The starting design was a 64-residue minibinder modelled against a nucleotidyltransferase from Stenotrophomonas, with two helices lying on a largely helical face of the target.

Target sequence: MLAVIGENDRNVSEMNFSIYSQDKLKAIWREGNPFAWHLHLESAMVFTSDGTDIIDSLGEPSKYSRARADCLNFIDLFDSATTSIRMGTNSIHFELSTIFIAARNFAICYSFDKKSRPVFSRQAPLLLGEHSLRLPPTSYSTLERARILASRGIGDQIEKQQLNSTIEDLPKIRQWMARLMEGLTL

Starting sequence: MTFEEKIRQLNSSFFGDLFSDSDFGAPIPEVDDSGLTPEEKELLAAQIGRIQELKELFRKRQQQ

Structure prediction before any mutation:
């Protein structure tokens, strides 16, 4: 859920808002950021204090041209997390959460470069057609579960055997990212 | 809040919005460590340092 206001003291519960200033929103519109496109195409306004719909008033975002740079950022994030696991992390769930987010965001940015098939989804790595990540379903769900546990503490602990199996699959994700980089617009 | 809840809240703040590089420049929220054991304080400090390391990684690439 998105809130575009300066009011940070509203009653916050399990349905927390992502809070954006108008300047921040304008910046992602100028970048053509996939999140701006997601808001433009798929959001619905549920409240306004001044009678305006800020998302509607912003119009269409600029053309997305940062796919290569953004995808490289998520590769760096992925690589840092896998290195941390290999070197002995204090928080395996945090590093796996970081890996999940890196893979998910990489896929989203990649899909927006292809324009005919934009995907904004937690399952984006699996939804790129022939370019989809090919991973054992249990490994992907383990990454997703680590993300939920790291943020909410909800759900069963992940067995050590499943953690180890998922860690062994991480090179497959890295190879997938490297392959997809070759197809990005220069 | 318990130590585990403090860690989860810190991590959730970091993960909340990773589609804009400017969000990696936001300050890490202060976490009250009163009432934590010395071991818990050390683990909390280590996690804060790890998040800062990740934010700095993104900041370096943005300068190019």
């Amino acid at each position: 859920m998105l809130a575009v206001i300066g009011e940070n003291d509203r009653n916050v519960s399990e349905m927390n808002f992502s809070i954006y200033s108008q300047d921040k929103l304008k910046a992602i519109w100028r970048e053509g950021n996939p999140f701006a496109w997601h808001l433009h195409l798929e959001s619905a306004m549920v409240f306004t204090s001044d009678g305006t719909d800020i998302i509607d008033s912003l119009g269409e975002p600029s053309k997305y041209s940062r796919a290569r740079a953004d995808c490289l950022n998520f590769i760096d994030l992925f690589d840092s997390a896998t290195t941390s696991i290999r070197m002995g992390t204090n928080s395996i769930h945090f590093e796996l959460s970081t890996i999940f987010i890196a893979a998910r965001n990489f896929a989203i940015c990649y899909s927006f470069d292809k324009k005919s098939r934009p995907v904004f989804s937690r399952q984006a790595p699996l939804l790129l057609g022939e370019h989809s990540l090919r991973l054992p379903p249990t490994s992907y769900s383990t990454l997703e579960r680590a993300r939920i546990l790291a943020s909410r503490g909800i759900g069963d602990q992940i067995e050590k055997q499943q953690l180890n199996s998922t860690i062994e699959d991480l090179p497959k994700i890295r190879q997938w990212m490297a392959r997809l980089m070759e197809g990005l617009t220069l | 809040m318990t130590f585990e809840e403090k860690i989860r809240q810190l991590n959730s703040s970091f993960f909340g919005d990773l589609f804009s590089d400017s969000d990696f420049g936001a300050p890490i929220p202060e976490v009250d460590d009163s009432g934590l054991t010395p071991e818990e304080k050390e683990l909390l400090a280590a996690q804060i340092g790890r998040i800062q390391e990740l934010k700095e990684l993104f900041r370096k690439r943005q300068q190019q």

Binder N11, F14 and F15 in the first helix and Q47, R50, I51 and L54 in the second surrounded target F94, while the connecting loop reached target K24. All structures and shifts in binding were computational predictions, with none checked by experiment. Each trial altered the template, meaning the best design so far. Below, residues belong to the binder unless marked as the target's.

Trial 1 made two changes in the second helix, L43Y and R50D. L43 had rested on target N90, and R50 had hydrogen-bonded to target S80, touched F94 and formed a salt bridge with E95. Predicted binding was much weaker, and the variant could not be docked reliably. A short, acidic aspartate facing target E95 probably replaced attraction with repulsion, although the tyrosine may have contributed.

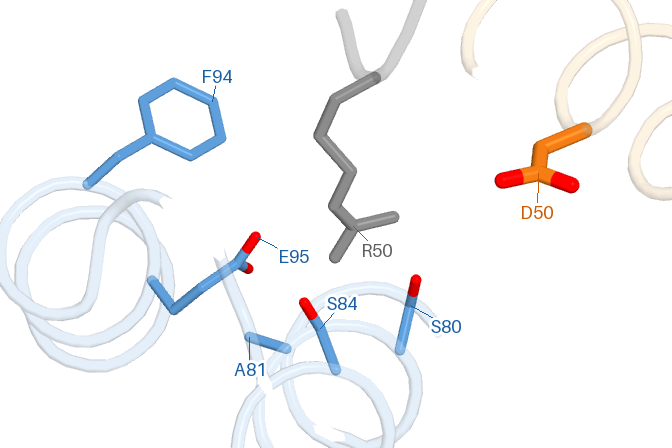
R50D overlaid on the template pose near target S80, F94 and E95, with the old side chain gray, the new one orange and target residues blue. Dashes in these pictures mark polar contacts in a single prediction; some don't hold up in repeat predictions, and the text doesn't count them.

Trial 2 paired R8Q with F19E in the first helix. R8 had lain along target S151, R152 and G153, and F19 against target N105, I108 and F120. The pair was predicted to be neutral. Q8 retained target S151 and R152, while E19 formed salt bridges with target R104 and R147, which may have offset the lost aromatic packing.

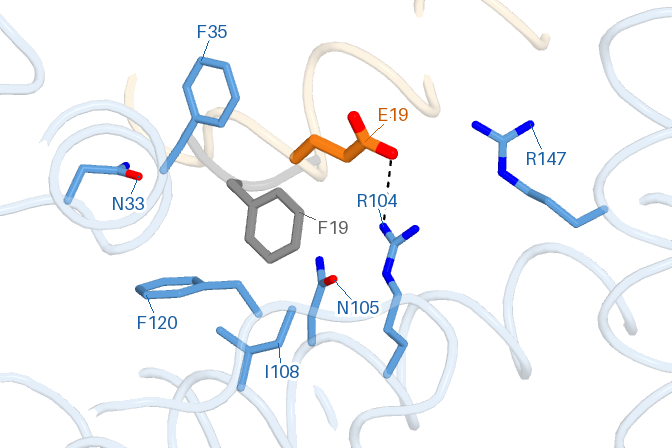
F19E among target R104, N105, I108, F120 and R147.

Trial 3 introduced S13F and D17L at first-helix positions with no persistent target contact. Predicted binding was stronger, and this variant became the template. Neither new side chain engaged the target, but S12 gained a hydrogen bond to the backbone of target S151, and F15 shifted toward that residue. The benefit was probably indirect, perhaps because both replacements suit a helix better than serine and aspartate.

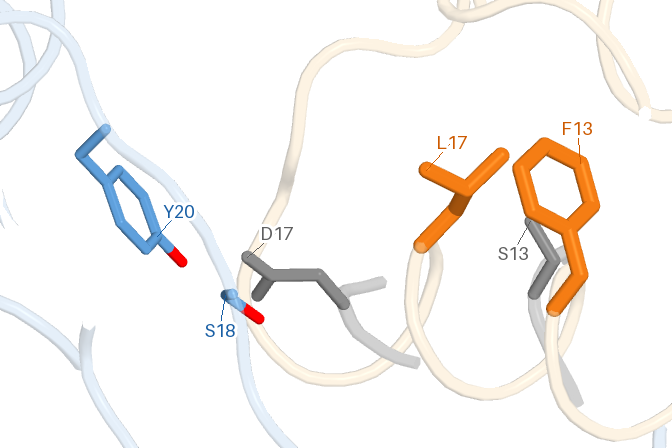
D17L and S13F with target S18 and Y20.

Trial 4 tested N11Q and G16A. N11 had touched target F94 and hydrogen-bonded to the backbone of target A150, whereas G16 had no regular partner. The changes were predicted to be strongly deleterious. Q11 still met target F94 but lost the hydrogen bond, suggesting that the longer amide fitted poorly. A16 made no lasting contact, though it could have disturbed the helix's position.

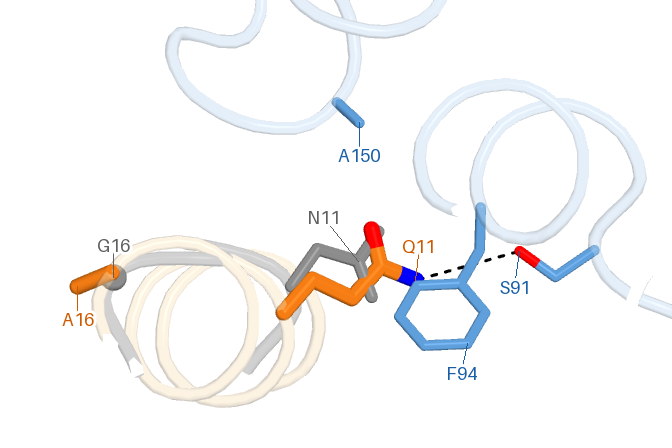
N11Q and G16A with target S91, F94 and A150.

Trial 5 combined F15W, R50P and L57I. F15 had nestled among target F94, S97, I101 and S151, R50 had bonded to target S80 and E95, and L57 had touched target D76. Predicted binding became far weaker, with no dependable placement of the binder. Proline removed the arginine's polar contacts and probably distorted the helix, while tryptophan may have been too large for its site.

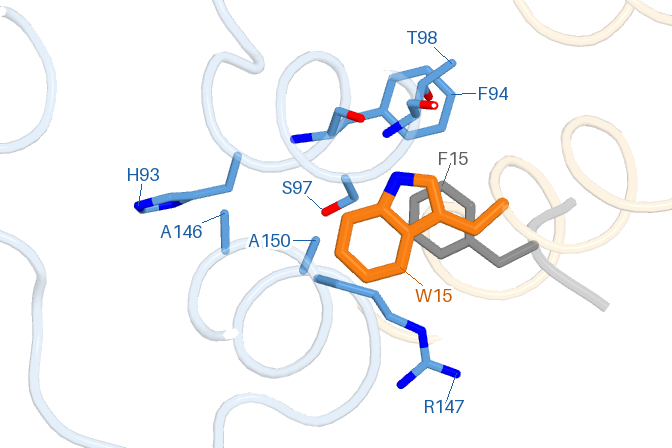
F15W overlaid on the template pose near target F94, S97, T98 and A150.

Trial 6 made S22G in the loop and L57F in the second helix. S22 had only grazed target S18 and Y20, and L57 had leaned on target D76. The pair was predicted to be beneficial and was carried forward. G22 brushed target K24, F57 stayed on target D76, and F19 gained contact with target I101. A more adaptable loop or a broader packing surface could account for the gain.

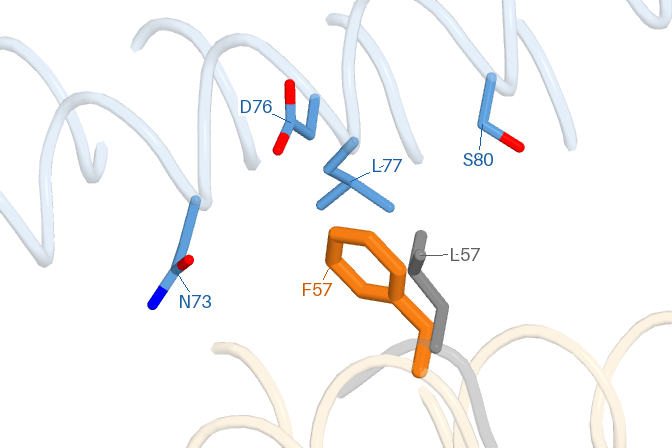
L57F beside target N73, D76, L77 and S80.

Trial 7 examined S20N and A26V. S20 had touched target F35 and bonded through its backbone to target Y20, while loop residue A26 had no stable contact. Predicted binding was essentially unchanged, so the template stayed. N20 kept the backbone bond and met target S18, and V26 reached target I19. Because a backbone bond needs no particular side chain, position 20 may accept several polar residues.

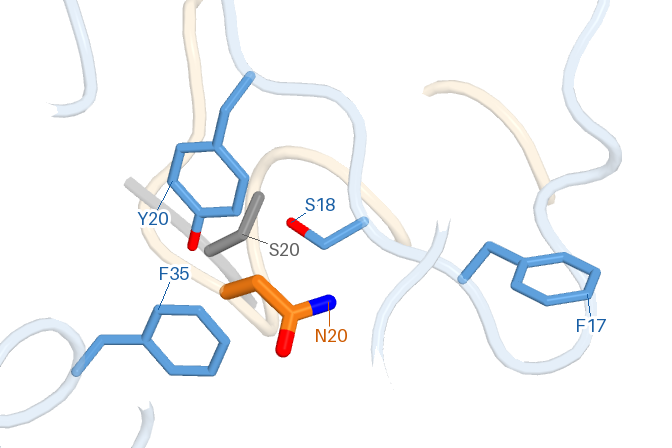
S20N near target S18, Y20 and F35.

In trial 8, N11H was joined by A26P. N11 had contacted target F94 and the A150 backbone, and A26 had been free of the target. The result was much weaker predicted binding. H11 preserved both interactions, so its contacts did not explain the decline. D21 lost its salt bridge and backbone bond to target K24, possibly because proline constrained the loop.

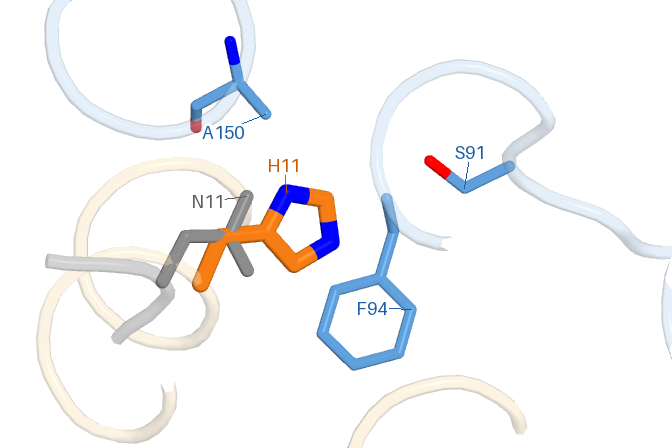
N11H next to target S91, F94 and A150.

Trial 9 altered the first helix with R8H, Q9L and F13Q. Only R8 had consistently touched the target, along A150 to G153. The set was predicted to be deleterious. H8 hydrogen-bonded to the backbone of target L149 but no longer reached G153, and L9 and Q13 remained unengaged. Since Q8 had also lost that contact in a neutral variant, the cause may lie in histidine's shape or the other changes, including removal of F13.

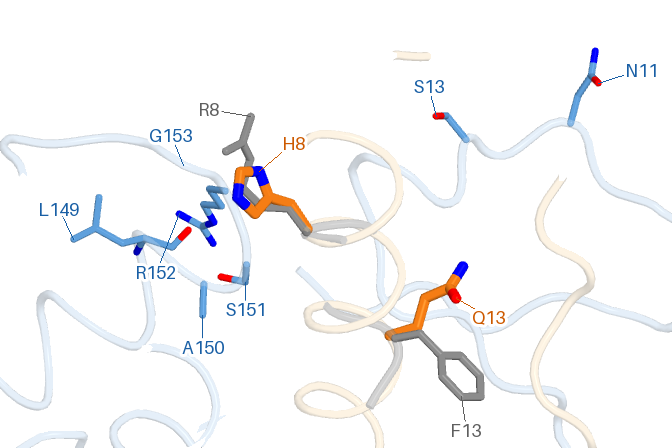
R8H and F13Q with target L149, A150, S151, R152 and G153.

Trial 10 brought together F19E, F57M and R61K. F19 had lain against target I101, R104 and R147, F57 against target D76, and R61 had bonded to target N73 and D76. Predicted binding was stronger, and all three changes entered the template. E19 kept target I101 and formed a salt bridge with R147, M57 packed against target L77, and K61 preserved the salt bridge to target D76. Charge pairing and a flexible hydrophobic side chain reaching a leucine were both plausible contributors, but neither was isolated.

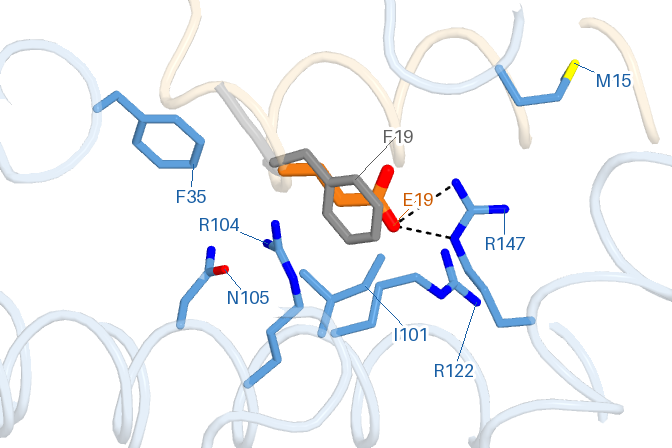
F19E among target I101, R104, N105 and R147.

Trial 11 reversed two charges with R8E and R50E. R8 had covered target S151 to G153, and R50 had engaged target S80, F94 and E95. This was predicted to be highly deleterious, and no credible binding arrangement emerged. Glutamate at position 50 would be expected to repel target E95, although the effect of E8 could not be separated.

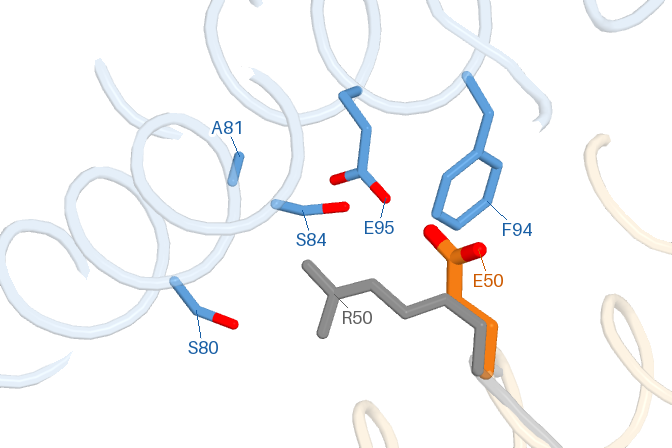
R50E overlaid on the template pose near target S80, F94 and E95.

Trial 12 comprised L18F, E19P and K61F. L18 had contacted target L77, I101 and N105, while E19 and K61 had formed salt bridges with target R147 and D76, respectively. Predicted binding weakened sharply. F18 retained only target I101, P19 skimmed target S18, and F61 touched only target N73. Both salt bridges disappeared, and proline may have bent the first helix, since N11 also lost its hydrogen bond.

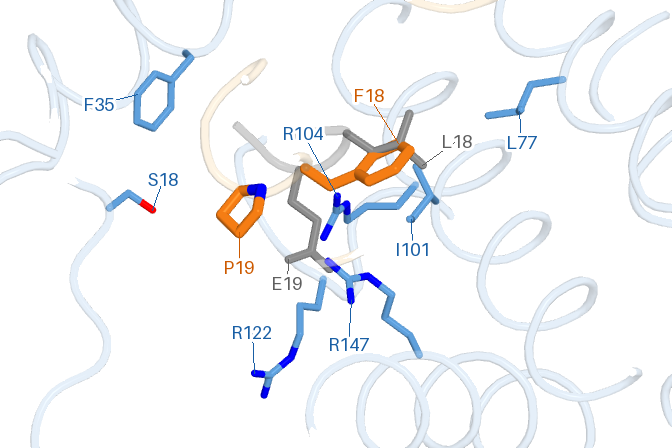
E19P and L18F with target S18, L77, I101 and R147.

Trial 13 applied F14N and I51F, one in each helix, at positions that both packed against target F94. The variant's predicted binding was far weaker. N14 left target F94 and scarcely reached R147, while F51 stayed in contact. A small polar residue probably opened the hydrophobic enclosure, and the larger ring at position 51 may have crowded it.

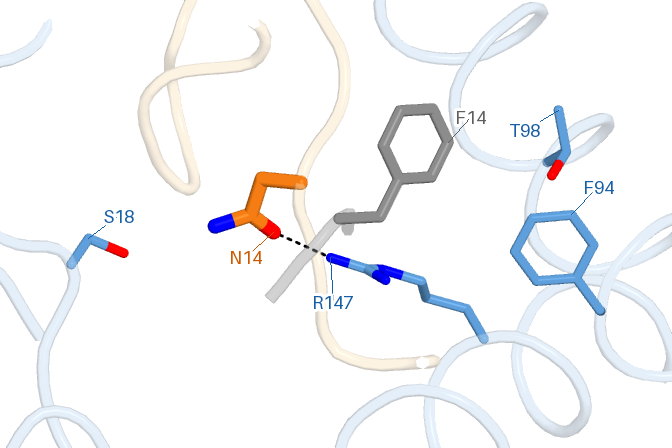
F14N near target F94, T98 and R147.

Trial 14 involved S20E, D21N and K61R. S20 had made a backbone bond to target Y20, D21 had contacted target N33 and F35, and K61 had engaged target N73 and D76. The combination was predicted to be neutral and was not adopted. E20 added a hydrogen bond to target S18, N21 still bonded to target N33, and R61 maintained the salt bridge. Preservation of the main polar links probably explained the tolerance.

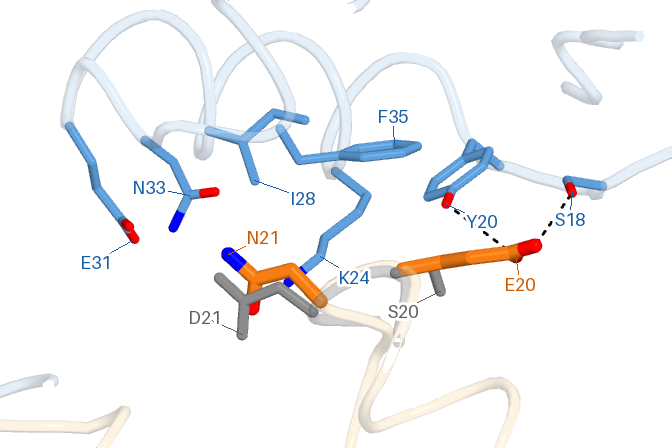
S20E and D21N with target S18, Y20, K24, N33 and F35.

Trial 15 coupled G22E with R50M. G22 had been in marginal contact with target K24, and R50 had held target S80, F94 and E95. Much weaker binding was predicted, and the binder's position became uncertain. Methionine is long but lacks arginine's charge and hydrogen-bond donors, so those features probably mattered, though losing the loop glycine may also have counted.

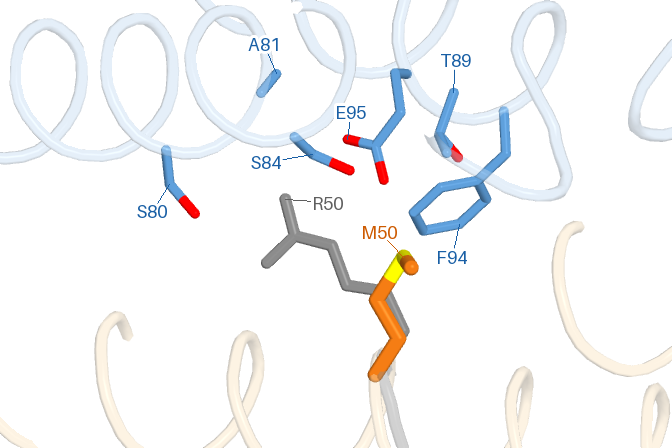
R50M overlaid on the template pose near target S80, F94 and E95.

Trial 16 made F14M and E19K. F14 had packed against target F94, and E19 had touched target I101 and paired with R147. Predicted binding remained about the same, leaving the template in place. M14 still covered target F94, suggesting that a sizeable hydrophobic side chain sufficed. K19 kept target I101 and gained a backbone bond to R104, but placed its positive charge near target R147, so the salt bridge appeared dispensable.

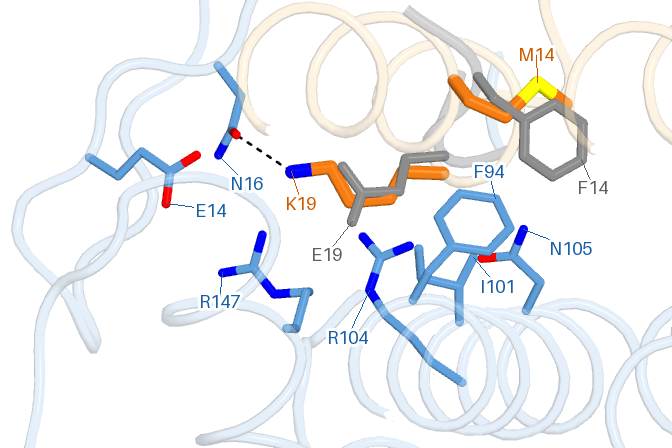
E19K and F14M with target F94, I101, R104 and R147.

The best design came from trial 10 and differed from the start by S13F, D17L, F19E, S22G, L57M and R61K. Its predicted binding was much stronger than that of the starting design, and its interface was modelled with confidence.

Final sequence: MTFEEKIRQLNSFFFGLLESDGDFGAPIPEVDDSGLTPEEKELLAAQIGRIQELKEMFRKKQQQ

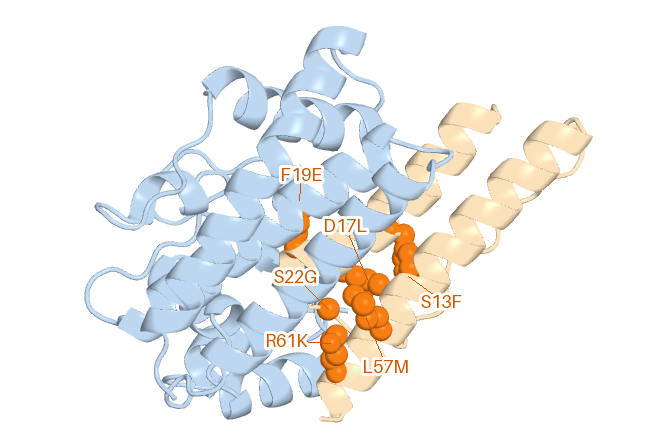
The whole final complex, with the target pale blue, the binder pale orange and side chains that differ from the start as orange spheres.

The predictions favored a hydrophobic enclosure for target F94, built from phenylalanine or methionine at position 14 together with F15, I51 and L54, and extended over target L77 by L18, M57 and F58. Around it, they favored arginine at 50 for target S80 and E95, asparagine at 11 for the target A150 backbone, and lysine or arginine at 61 for target D76. Every variant lacking R50 lost its reliable pose, although each carried other changes. Positions 19 to 21 tolerated varied side chains, and the retained F13, L17 and G22 made little or no direct contact. The predictions, all drawn from combined changes, argued against replacing R50 or N11, placing a small polar residue at 14, enlarging the side chains at 15, 18 or 51, and introducing proline into the helices or loop.